The binder, a nanobody, covers a surface made mostly of loops and adjoining strands on a Rieske domain-containing protein from Flavobacteriia.

Target sequence: MIKKTACLLLFSLLLNCSDTTNLANCIRSFNVSVVTDLNNPSLINAQTPGGFAELAGGNKGILLFNKNGTDFVAFDRFCPSNDCTTPMIFENRLLKCSCDDGTYSVDFGGAPQKDGFDCPAIEYRVTKNGSSIRISNF

Starting nanobody: QVQLVESGGGLVQAGGSLRLSCAASGSTSSPDAMGWYRQAPGKQRDFLAVIRLKGSAYYADSVKGRFTISRDNAKNTAYLQMNSLKVEDTAVYYCAALTLGGDPYLYWGQGTQVTVSS

Backbone model:
């Protein structure tokens, strides 16, 4: 009797956590450290709010996105379901896979936006010192 | 067109709990995703959690296990249950909503203050 009641309570807690348990199976990038400069002409479109640039590095390349003119986020262009050989395309603040329906929000930490997708886009830390930009996961 | 109003902020002792609400209005359909951010004085606005229209949720590592996001689509309201609060959780908490349509648009609330005292 008491054991069954405890199991029901734990089951309710597990239901709340079950939406995140698939994260343990998600592909993680190897160690990445990319240094660049906002004055590089290839980054011209990343200098404005809402703008972005695509950089070499990581698993399938790196998206650098300018949130608000001073703050940046960076994501690997690797499709999180590991079923695409091509990098994700960036449109309207979303990273989109070309070979499945995976869609990932750069505004929400790379979170998948459609049901059936559990793994987020791989996010990198962005540190800025003047115009110098470092993108890393260590 | 979407307006977001946060409520439920306030002062709470460390170890305590607080539940934030975010009501979305001004649209005929529910937002495709609703989420929470926070901003401590002098810091960037940090992502905390997001919940999709169908109920799947994703959390930043800093709050996993302590915070739970949920939503009521009939009321167009998202909730953030915050447990085991720490002084470091002191911040202004912002609701955000994403509508997908042809051009995605991100809406922000005005924020609600949460203060955790030791």
């Amino acid at each position: 009797m008491i054991k069954k009641t405890a199991c029901l309570l734990l089951f309710s807690l597990l239901l709340n956590c079950s939406d995140t348990t698939n994260l343990a199976n998600c592909i993680r990038s190897f160690n990445v450290s990319v240094v660049t400069d906002l004055n590089n002409p290839s980054l011209i479109n990343a200098q404005t709010p809402g703008g972005f640039a695509e950089l070499a590095g990581g698993n399938k390349g790196i998206l650098l996105f300018n949130k608000n003119g001073t703050d940046f986020v960076a994501f690997d262009r690797f499709c999180p379901s590991n079923d695409c050989t091509t990098p994700m395309i960036f449109e309207n603040r979303l990273l989109k896979c070309s070979c499945d329906d995976g869609t990932y929000s750069v505004d929400f930490g790379g979170a998948p936006q459609k049901d059936g997708f559990d793994c987020p886009a791989i996010e990198y830390r962005v540190t800025k010192n003047g115009s110098s930009i470092r993108i890393s996961n260590f | 067109q979407v307006q977001l109003v946060e409520s439920g902020g306030g002062l709470v002792q460390a170890g305590g709990s607080l539940r934030l609400s975010c009501a979305a209005s001004g649209s005929t359909s529910s937002p495709d995703a609703m989420g929470w951010y926070r901003q401590a004085p002098g810091k960037q606005r940090d992502f905390l959690a997001v919940i999709r229209l169908k109920g799947s949720a994703y959390y930043a590592d800093s709050v996993k296990g302590r915070f739970t996001i949920s939503r009521d689509n009939a009321k167009n309201t998202a909730y953030l249950q915050m447990n085991s609060l720490k002084v470091e959780d002191t911040a202004v908490y912002y609701c955000a909503a994403l509508t997908l349509g042809g051009d995605p648009y991100l809406y922000w609330g005005q924020g609600t203050q949460v203060t955790v005292s030791s």

Residues are numbered sequentially along each chain, not by an antibody scheme. The structures and all effects on binding are computed, and should be read as plausible estimates rather than measurements. Every substitution is in the binder and is made on the parent sequence, the best design up to that point.

## Design 1: Gly55→His/Pro104→His

Gly55 in CDR2 grazes target Asp19, while Pro104 in CDR3 rests against target Asn92 and Leu94. With histidine at both positions, the design is predicted to bind much worse. No reliable binding arrangement emerges, and the two effects cannot be separated.

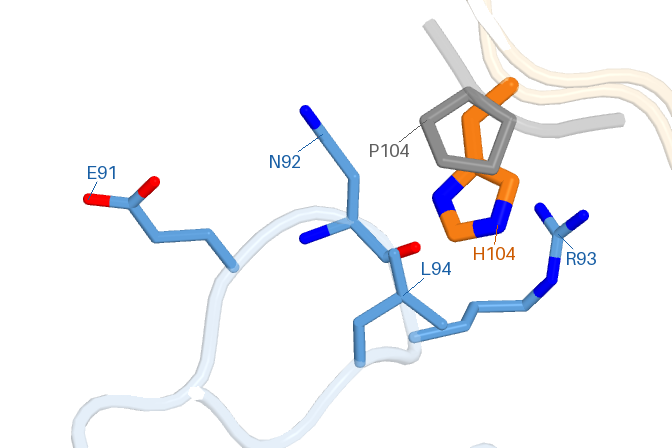
Pro104→His overlaid on the parent pose near target Asn92 and Leu94, with the old side chain gray, the new one orange and target residues blue. Here and below, any dashes link polar atoms that lie close in one sampled model; the text goes by what most predictions agree on, which may be fewer bonds.

## Design 2: Leu53→Arg

Leu53 in CDR2 has no consistent contact with the target. The arginine variant is predicted to bind far worse. Arg53 finds no steady partner either, so the contacts do not explain the loss.

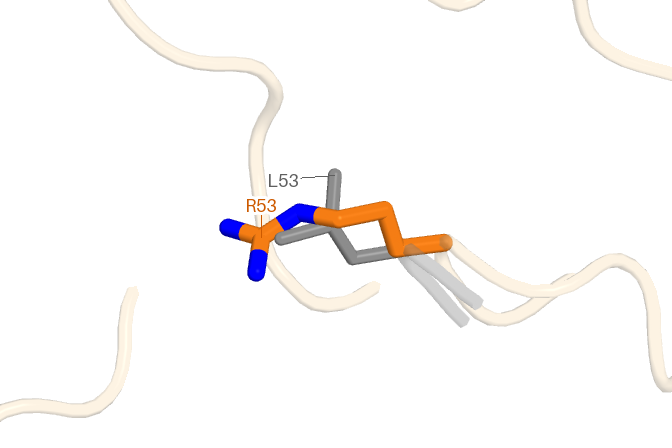
Leu53→Arg, with no target residue near enough to be drawn.

## Design 3: Leu98→Gln

Leu98 in CDR3 lies against target Phe108. Predicted binding is much worse with glutamine, and the binder cannot be placed with confidence. In this sequence, a polar amide may leave the aromatic ring with too little hydrophobic cover.

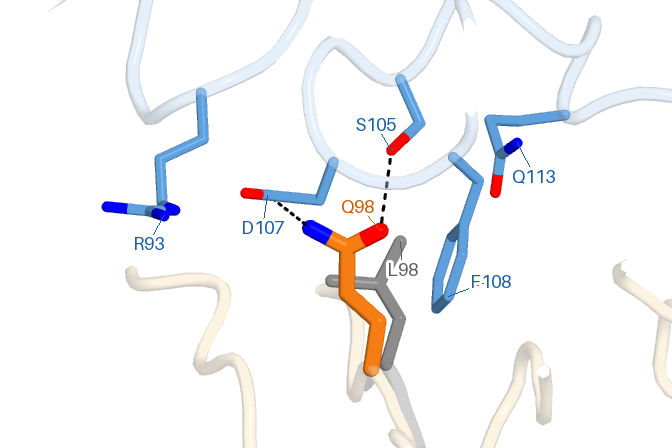
Leu98→Gln beside target Ser105, Phe108 and Gln113.

## Design 4: Asp32→Leu/Ala33→Leu/Leu98→Gln

In CDR1, Asp32 has no stable target partner, while Ala33 contacts target Phe108, as does Leu98 in CDR3. This combination is predicted to bind better and becomes the parent sequence.

Leu32 meets target Gln113, Leu33 lies against Phe108, and Gln98 hydrogen-bonds to target Ser105 and Gln113. Binder Arg52 and Tyr58 also gain hydrogen bonds to the target backbone. Since Gln98 alone is unfavorable, the CDR1 changes matter. Leu33 may replace the hydrophobic cover lost at position 98, although neither new leucine is tested separately.

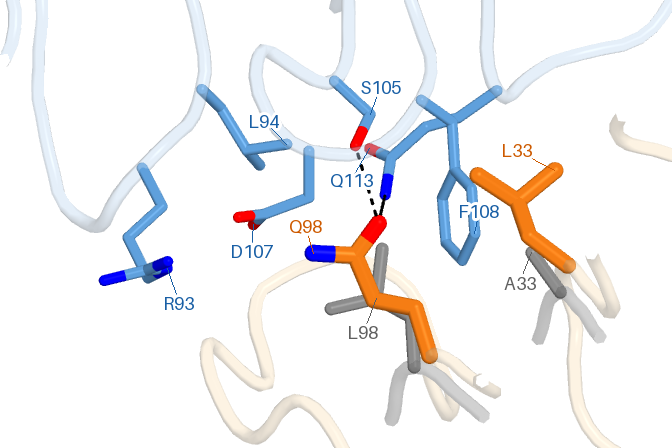
Leu98→Gln and Ala33→Leu around target Ser105, Phe108 and Gln113.

## Design 5: Gly101→Glu

Gly101 in CDR3 makes only glancing contact with target Gln113. With glutamate, the nanobody is predicted to bind better, and the substitution is carried forward.

Glu101 rests against target Lys114, and the backbone of binder Gly102 hydrogen-bonds to target Gln113, while binder Arg52 loses its hydrogen bond to target Pro112 and its packing with Gln113. Charge attraction to the lysine probably helps, though no salt bridge is modelled between them.

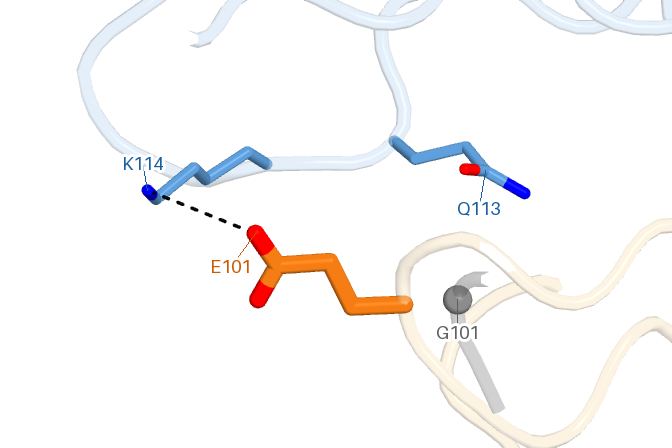
Gly101→Glu next to target Gln113 and Lys114.

## Design 6: Tyr58→His/Ala96→Phe/Asp103→Val

Tyr58 in CDR2 spans target Thr21, Ala111, Pro112, Asp118 and Pro120, and hydrogen-bonds to the Asp118 backbone. In CDR3, Ala96 contacts target Phe108, and Asp103 skims target Leu94 and Gln113. The design is predicted to bind far worse and has no dependable pose. Losing the tyrosine's reach or crowding Phe108 could each contribute.

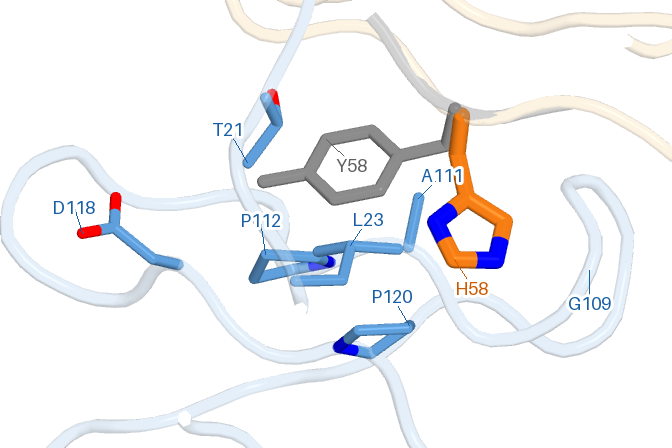
Tyr58→His overlaid on the parent pose among target Ala111, Pro112, Asp118 and Pro120.

## Design 7: Leu33→Tyr

Leu33 in CDR1 sits against target Phe108 and Gln113. Tyrosine makes predicted binding much worse. It keeps both contacts and adds a hydrogen bond to the target Pro112 backbone, but binder Leu32 leaves Gln113, and binder Arg52 switches its salt bridge from target Asp118 to Asp115. The larger ring may unsettle its neighbors.

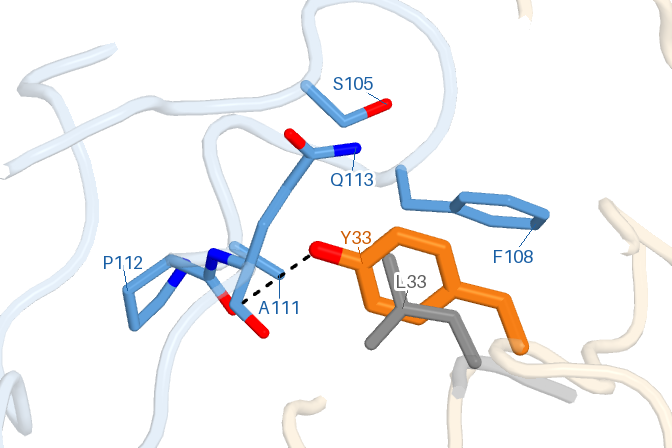
Leu33→Tyr with target Phe108, Pro112 and Gln113.

## Design 8: Arg52→Ala/Leu53→Arg

Arg52 in CDR2 contacts target Pro112, hydrogen-bonds to the backbone of target Lys114 and Phe117, and forms a salt bridge with Asp118. Binder Leu53 has no steady partner. The double substitution is predicted to bind better and enters the parent sequence.

Ala52 makes no lasting contact, while Arg53 pairs with target Asp115 in place of binder Lys54. The contrast with design 2 suggests that removing Arg52 relieves crowding or charge repulsion around Arg53, although the parent sequence has also changed elsewhere.

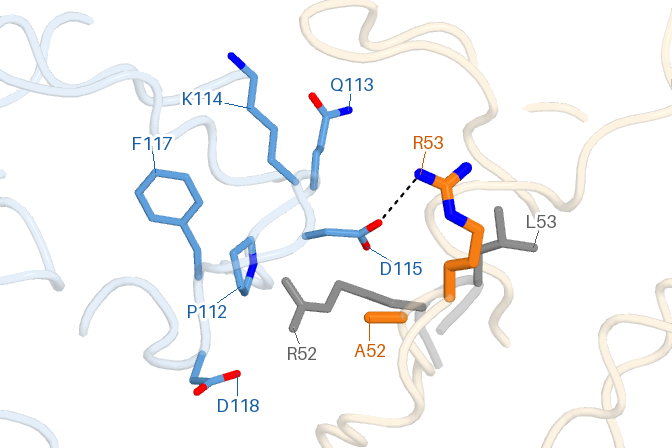
Arg52→Ala/Leu53→Arg along target Pro112, Lys114, Asp115, Phe117 and Asp118.

## Design 9: Val50→Thr/Asp103→Glu/Leu106→Phe

Val50 in CDR2 and Leu106 in CDR3 both contact target Phe108, with Leu106 also meeting target Asp107. The Asp103 backbone hydrogen-bonds to target Gln113. This variant is predicted to bind much worse, and its placement is uncertain. Added polarity and bulk around Phe108 are plausible causes, but neither is isolated.

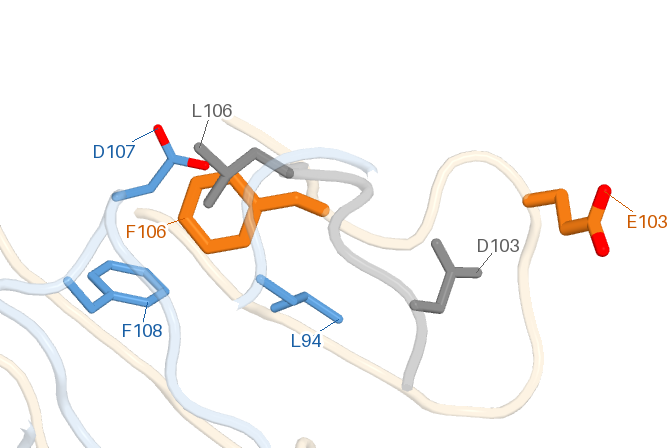
Leu106→Phe and Asp103→Glu overlaid on the parent pose with target Leu94, Asp107 and Phe108.

## Design 10: Lys54→Trp

Lys54 in CDR2 now only brushes target Asp115. With tryptophan, the design is predicted to bind far worse. Trp54 lies across target Gln113, Lys114 and Asp115, but the pose shifts, and binder Arg53, Glu101 and Gly102 lose their interactions with that stretch. Accommodating the bulky indole apparently costs more than its packing returns.

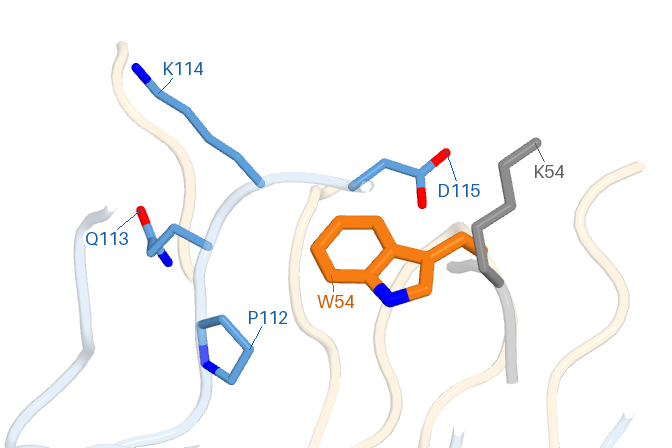
Lys54→Trp beside target Gln113, Lys114 and Asp115.

## Design 11: Pro104→Lys

Pro104 in CDR3 contacts target Asn92 and Leu94. The lysine variant is predicted to bind worse. Lys104 keeps only the Asn92 contact, and the binder loses its Arg53 salt bridge and Gly102 hydrogen bond while gaining contacts with target Thr21. A long, charged side chain probably suits the nonpolar Leu94 poorly.

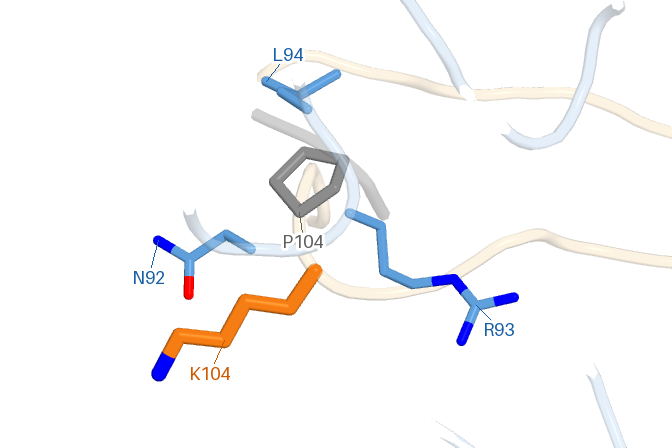
Pro104→Lys near target Asn92, Arg93 and Leu94.

## Design 12: Gly35→Leu

Gly35 in CDR1 lies just within reach of target Phe108. Predicted binding becomes much worse with leucine, and no reliable complex is obtained. The absence of a side chain here likely leaves room that the target ring needs.

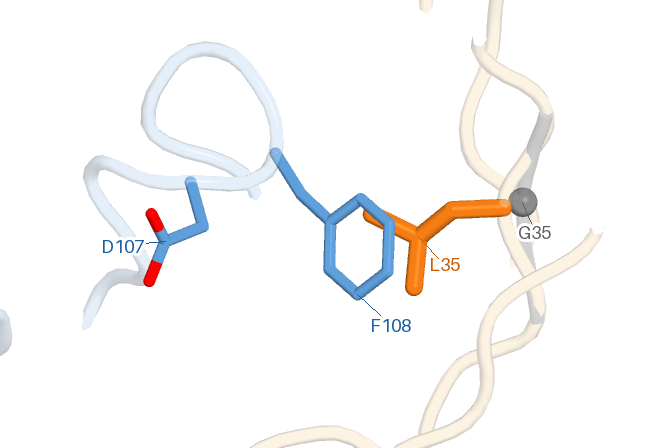
Gly35→Leu overlaid on the parent pose by target Asp107 and Phe108.

## Design 13: Ala96→Phe/Ala97→Val/Pro104→Gln

Within CDR3, Ala96 contacts target Phe108, Ala97 scarcely reaches it, and Pro104 meets target Asn92 and Leu94. The design is predicted to bind far worse, without a well-defined pose. It shares Ala96→Phe with design 6, which suggests crowding of Phe108 but does not establish it.

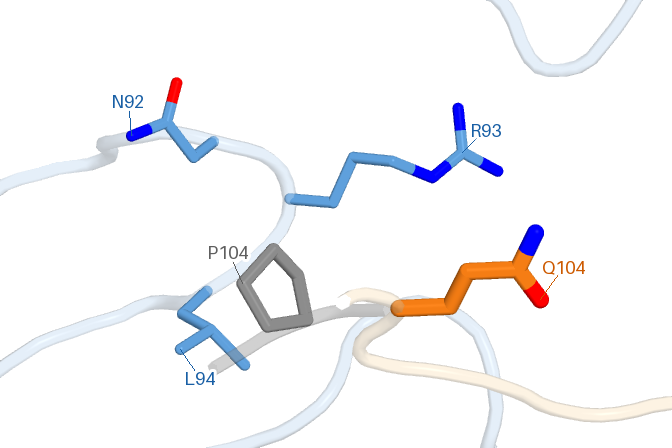
Pro104→Gln overlaid on the parent pose near target Asn92, Arg93 and Leu94.

## Design 14: Leu33→Tyr/Ser56→Gln/Tyr58→Met

Leu33 contacts target Phe108 and Ala111 through Gln113. In CDR2, Ser56 grazes target Thr21 and Asp118, while Tyr58 covers target Leu23, Ala111, Pro112, Asp118 and Pro120. Together, the substitutions make predicted binding much worse and leave the pose unresolved. Tyr33 is unfavorable in design 7, and methionine cannot reproduce the hydrogen bond from Tyr58 to the target backbone, so both may contribute.

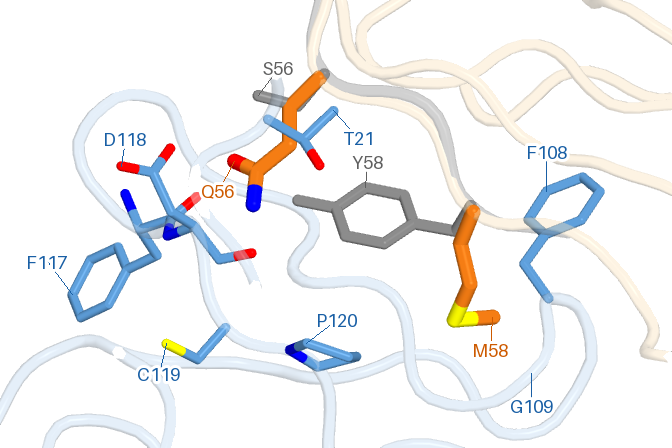
Tyr58→Met and Ser56→Gln overlaid on the parent pose with target Thr21, Asp118 and Pro120.

## Design 15: Gly35→Lys/Gly102→Lys

Gly35 in CDR1 lightly touches target Phe108, and the Gly102 backbone in CDR3 hydrogen-bonds to target Gln113. The double lysine variant is predicted to bind far worse and cannot be positioned reliably. Lys35 may obstruct Phe108, as proposed for leucine, though lost flexibility at position 102 could also matter.

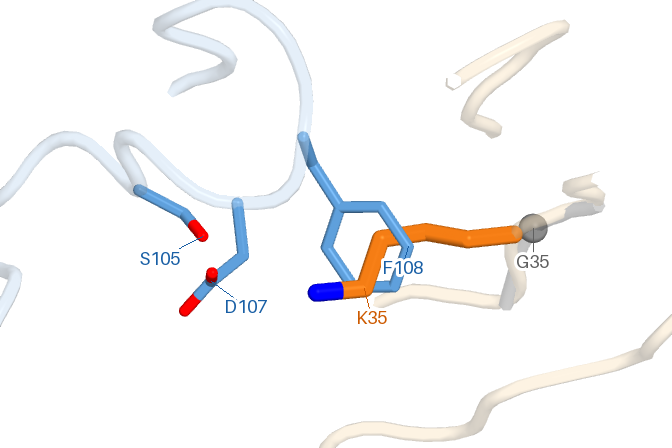
Gly35→Lys overlaid on the parent pose by target Ser105, Asp107 and Phe108.

## Design 16: Leu33→Phe

Leu33 nestles against target Phe108, Ala111, Pro112 and Gln113. With phenylalanine, the nanobody is predicted to bind worse. Phe33 loses the Pro112 contact, binder Gln98 loses target Ser105 and Phe108, and the Arg53 salt bridge breaks, although binder Glu101 gains one with target Lys114. As with tyrosine, an aromatic ring seems too bulky here.

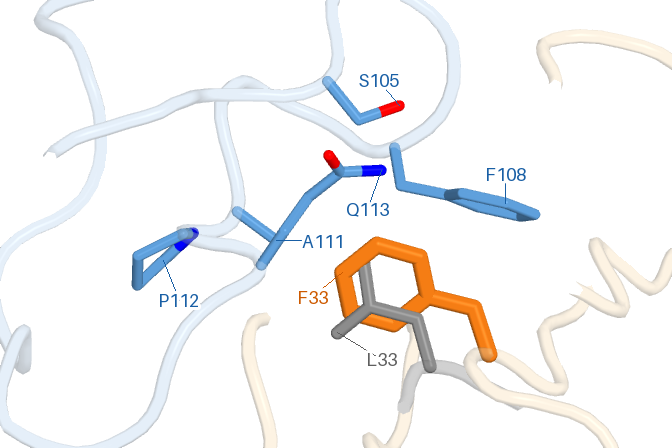
Leu33→Phe among target Ser105, Phe108, Ala111, Pro112 and Gln113.

## Design 17: Leu100→Ala/Pro104→Gly

In CDR3, Leu100 has marginal contact with target Gln113, and Pro104 rests on target Asn92 and Leu94. Predicted binding is essentially unchanged, and the parent sequence is retained.

Ala100 remains peripheral, Gly104 forms a backbone-to-backbone hydrogen bond with target Asn92, and the binder Gly102 backbone bonds to target Lys96. These bonds may offset the lost proline packing.

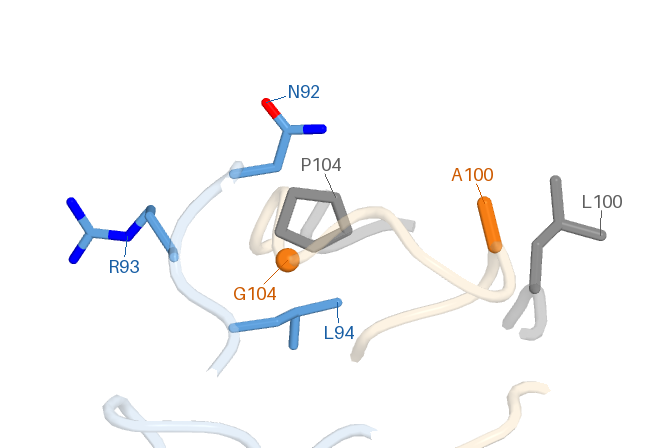
Leu100→Ala/Pro104→Gly near target Asn92, Arg93 and Leu94.

## Design 18: Ala57→Thr/Ala97→Met

Ala57 in CDR2 has no regular target contact, and Ala97 in CDR3 just reaches target Phe108. The pair is predicted to bind much worse. Thr57 only skims target Asp19 through Thr21, and Met97 hardly meets Phe108, so the contacts offer no clear explanation.

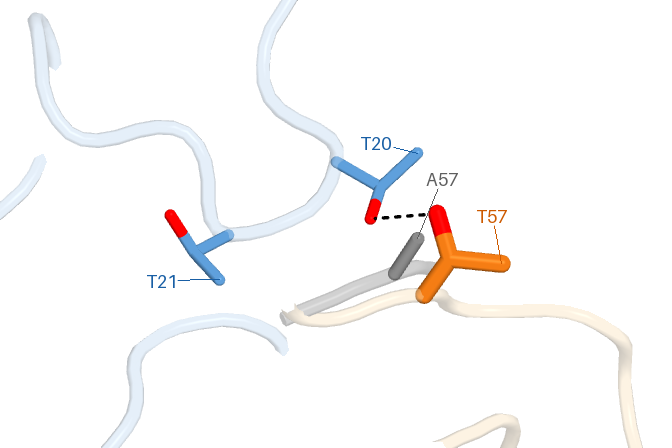
Ala57→Thr beside target Thr20 and Thr21.

## What the target wants from a binder

The best sequence is design 8, which carries Asp32→Leu/Ala33→Leu/Arg52→Ala/Leu53→Arg/Leu98→Gln/Gly101→Glu. It is predicted to bind far better than the starting nanobody, with a confidently modelled interface.

Final sequence: QVQLVESGGGLVQAGGSLRLSCAASGSTSSPLLMGWYRQAPGKQRDFLAVIARKGSAYYADSVKGRFTISRDNAKNTAYLQMNSLKVEDTAVYYCAAQTLEGDPYLYWGQGTQVTVSS

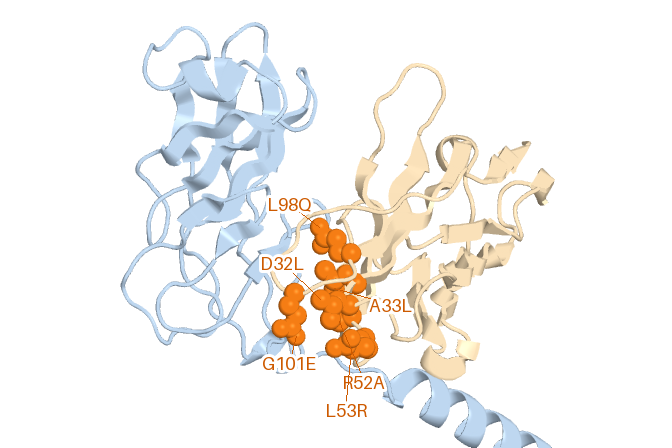
The final complex, with the target pale blue, the binder pale orange and side chains that differ from the start as orange spheres.

The predictions favor a close-fitting, mostly hydrophobic pocket around target Phe108, lined by binder Leu33, Tyr37, Phe47, Val50, Ala96 and Leu106. Leucine is preferred to aromatic residues at position 33, and position 35, probably along with 96, is best kept small. At the rim, Tyr37 hydrogen-bonds to the target Asp107 backbone, and Gln98 to target Ser105 and Gln113, though this glutamine is favored only alongside the CDR1 leucines.

Along the adjoining target loop, the preferred binder offers Tyr58 for broad packing and a hydrogen bond to the Asp118 backbone, an acidic Glu101 beside target Lys114, and a basic Arg53, accompanied by Ala52, opposite target Asp115. The backbone of binder residues 102 and 103 engages target Gln113, and a compact residue at position 104 appears to suit target Asn92 and Leu94.

The predictions argue against added bulk in the Phe108 pocket, tryptophan at position 54 and lysine at position 104. They also caution against judging a substitution by its own new contacts, since these can come at the expense of its neighbors' interactions.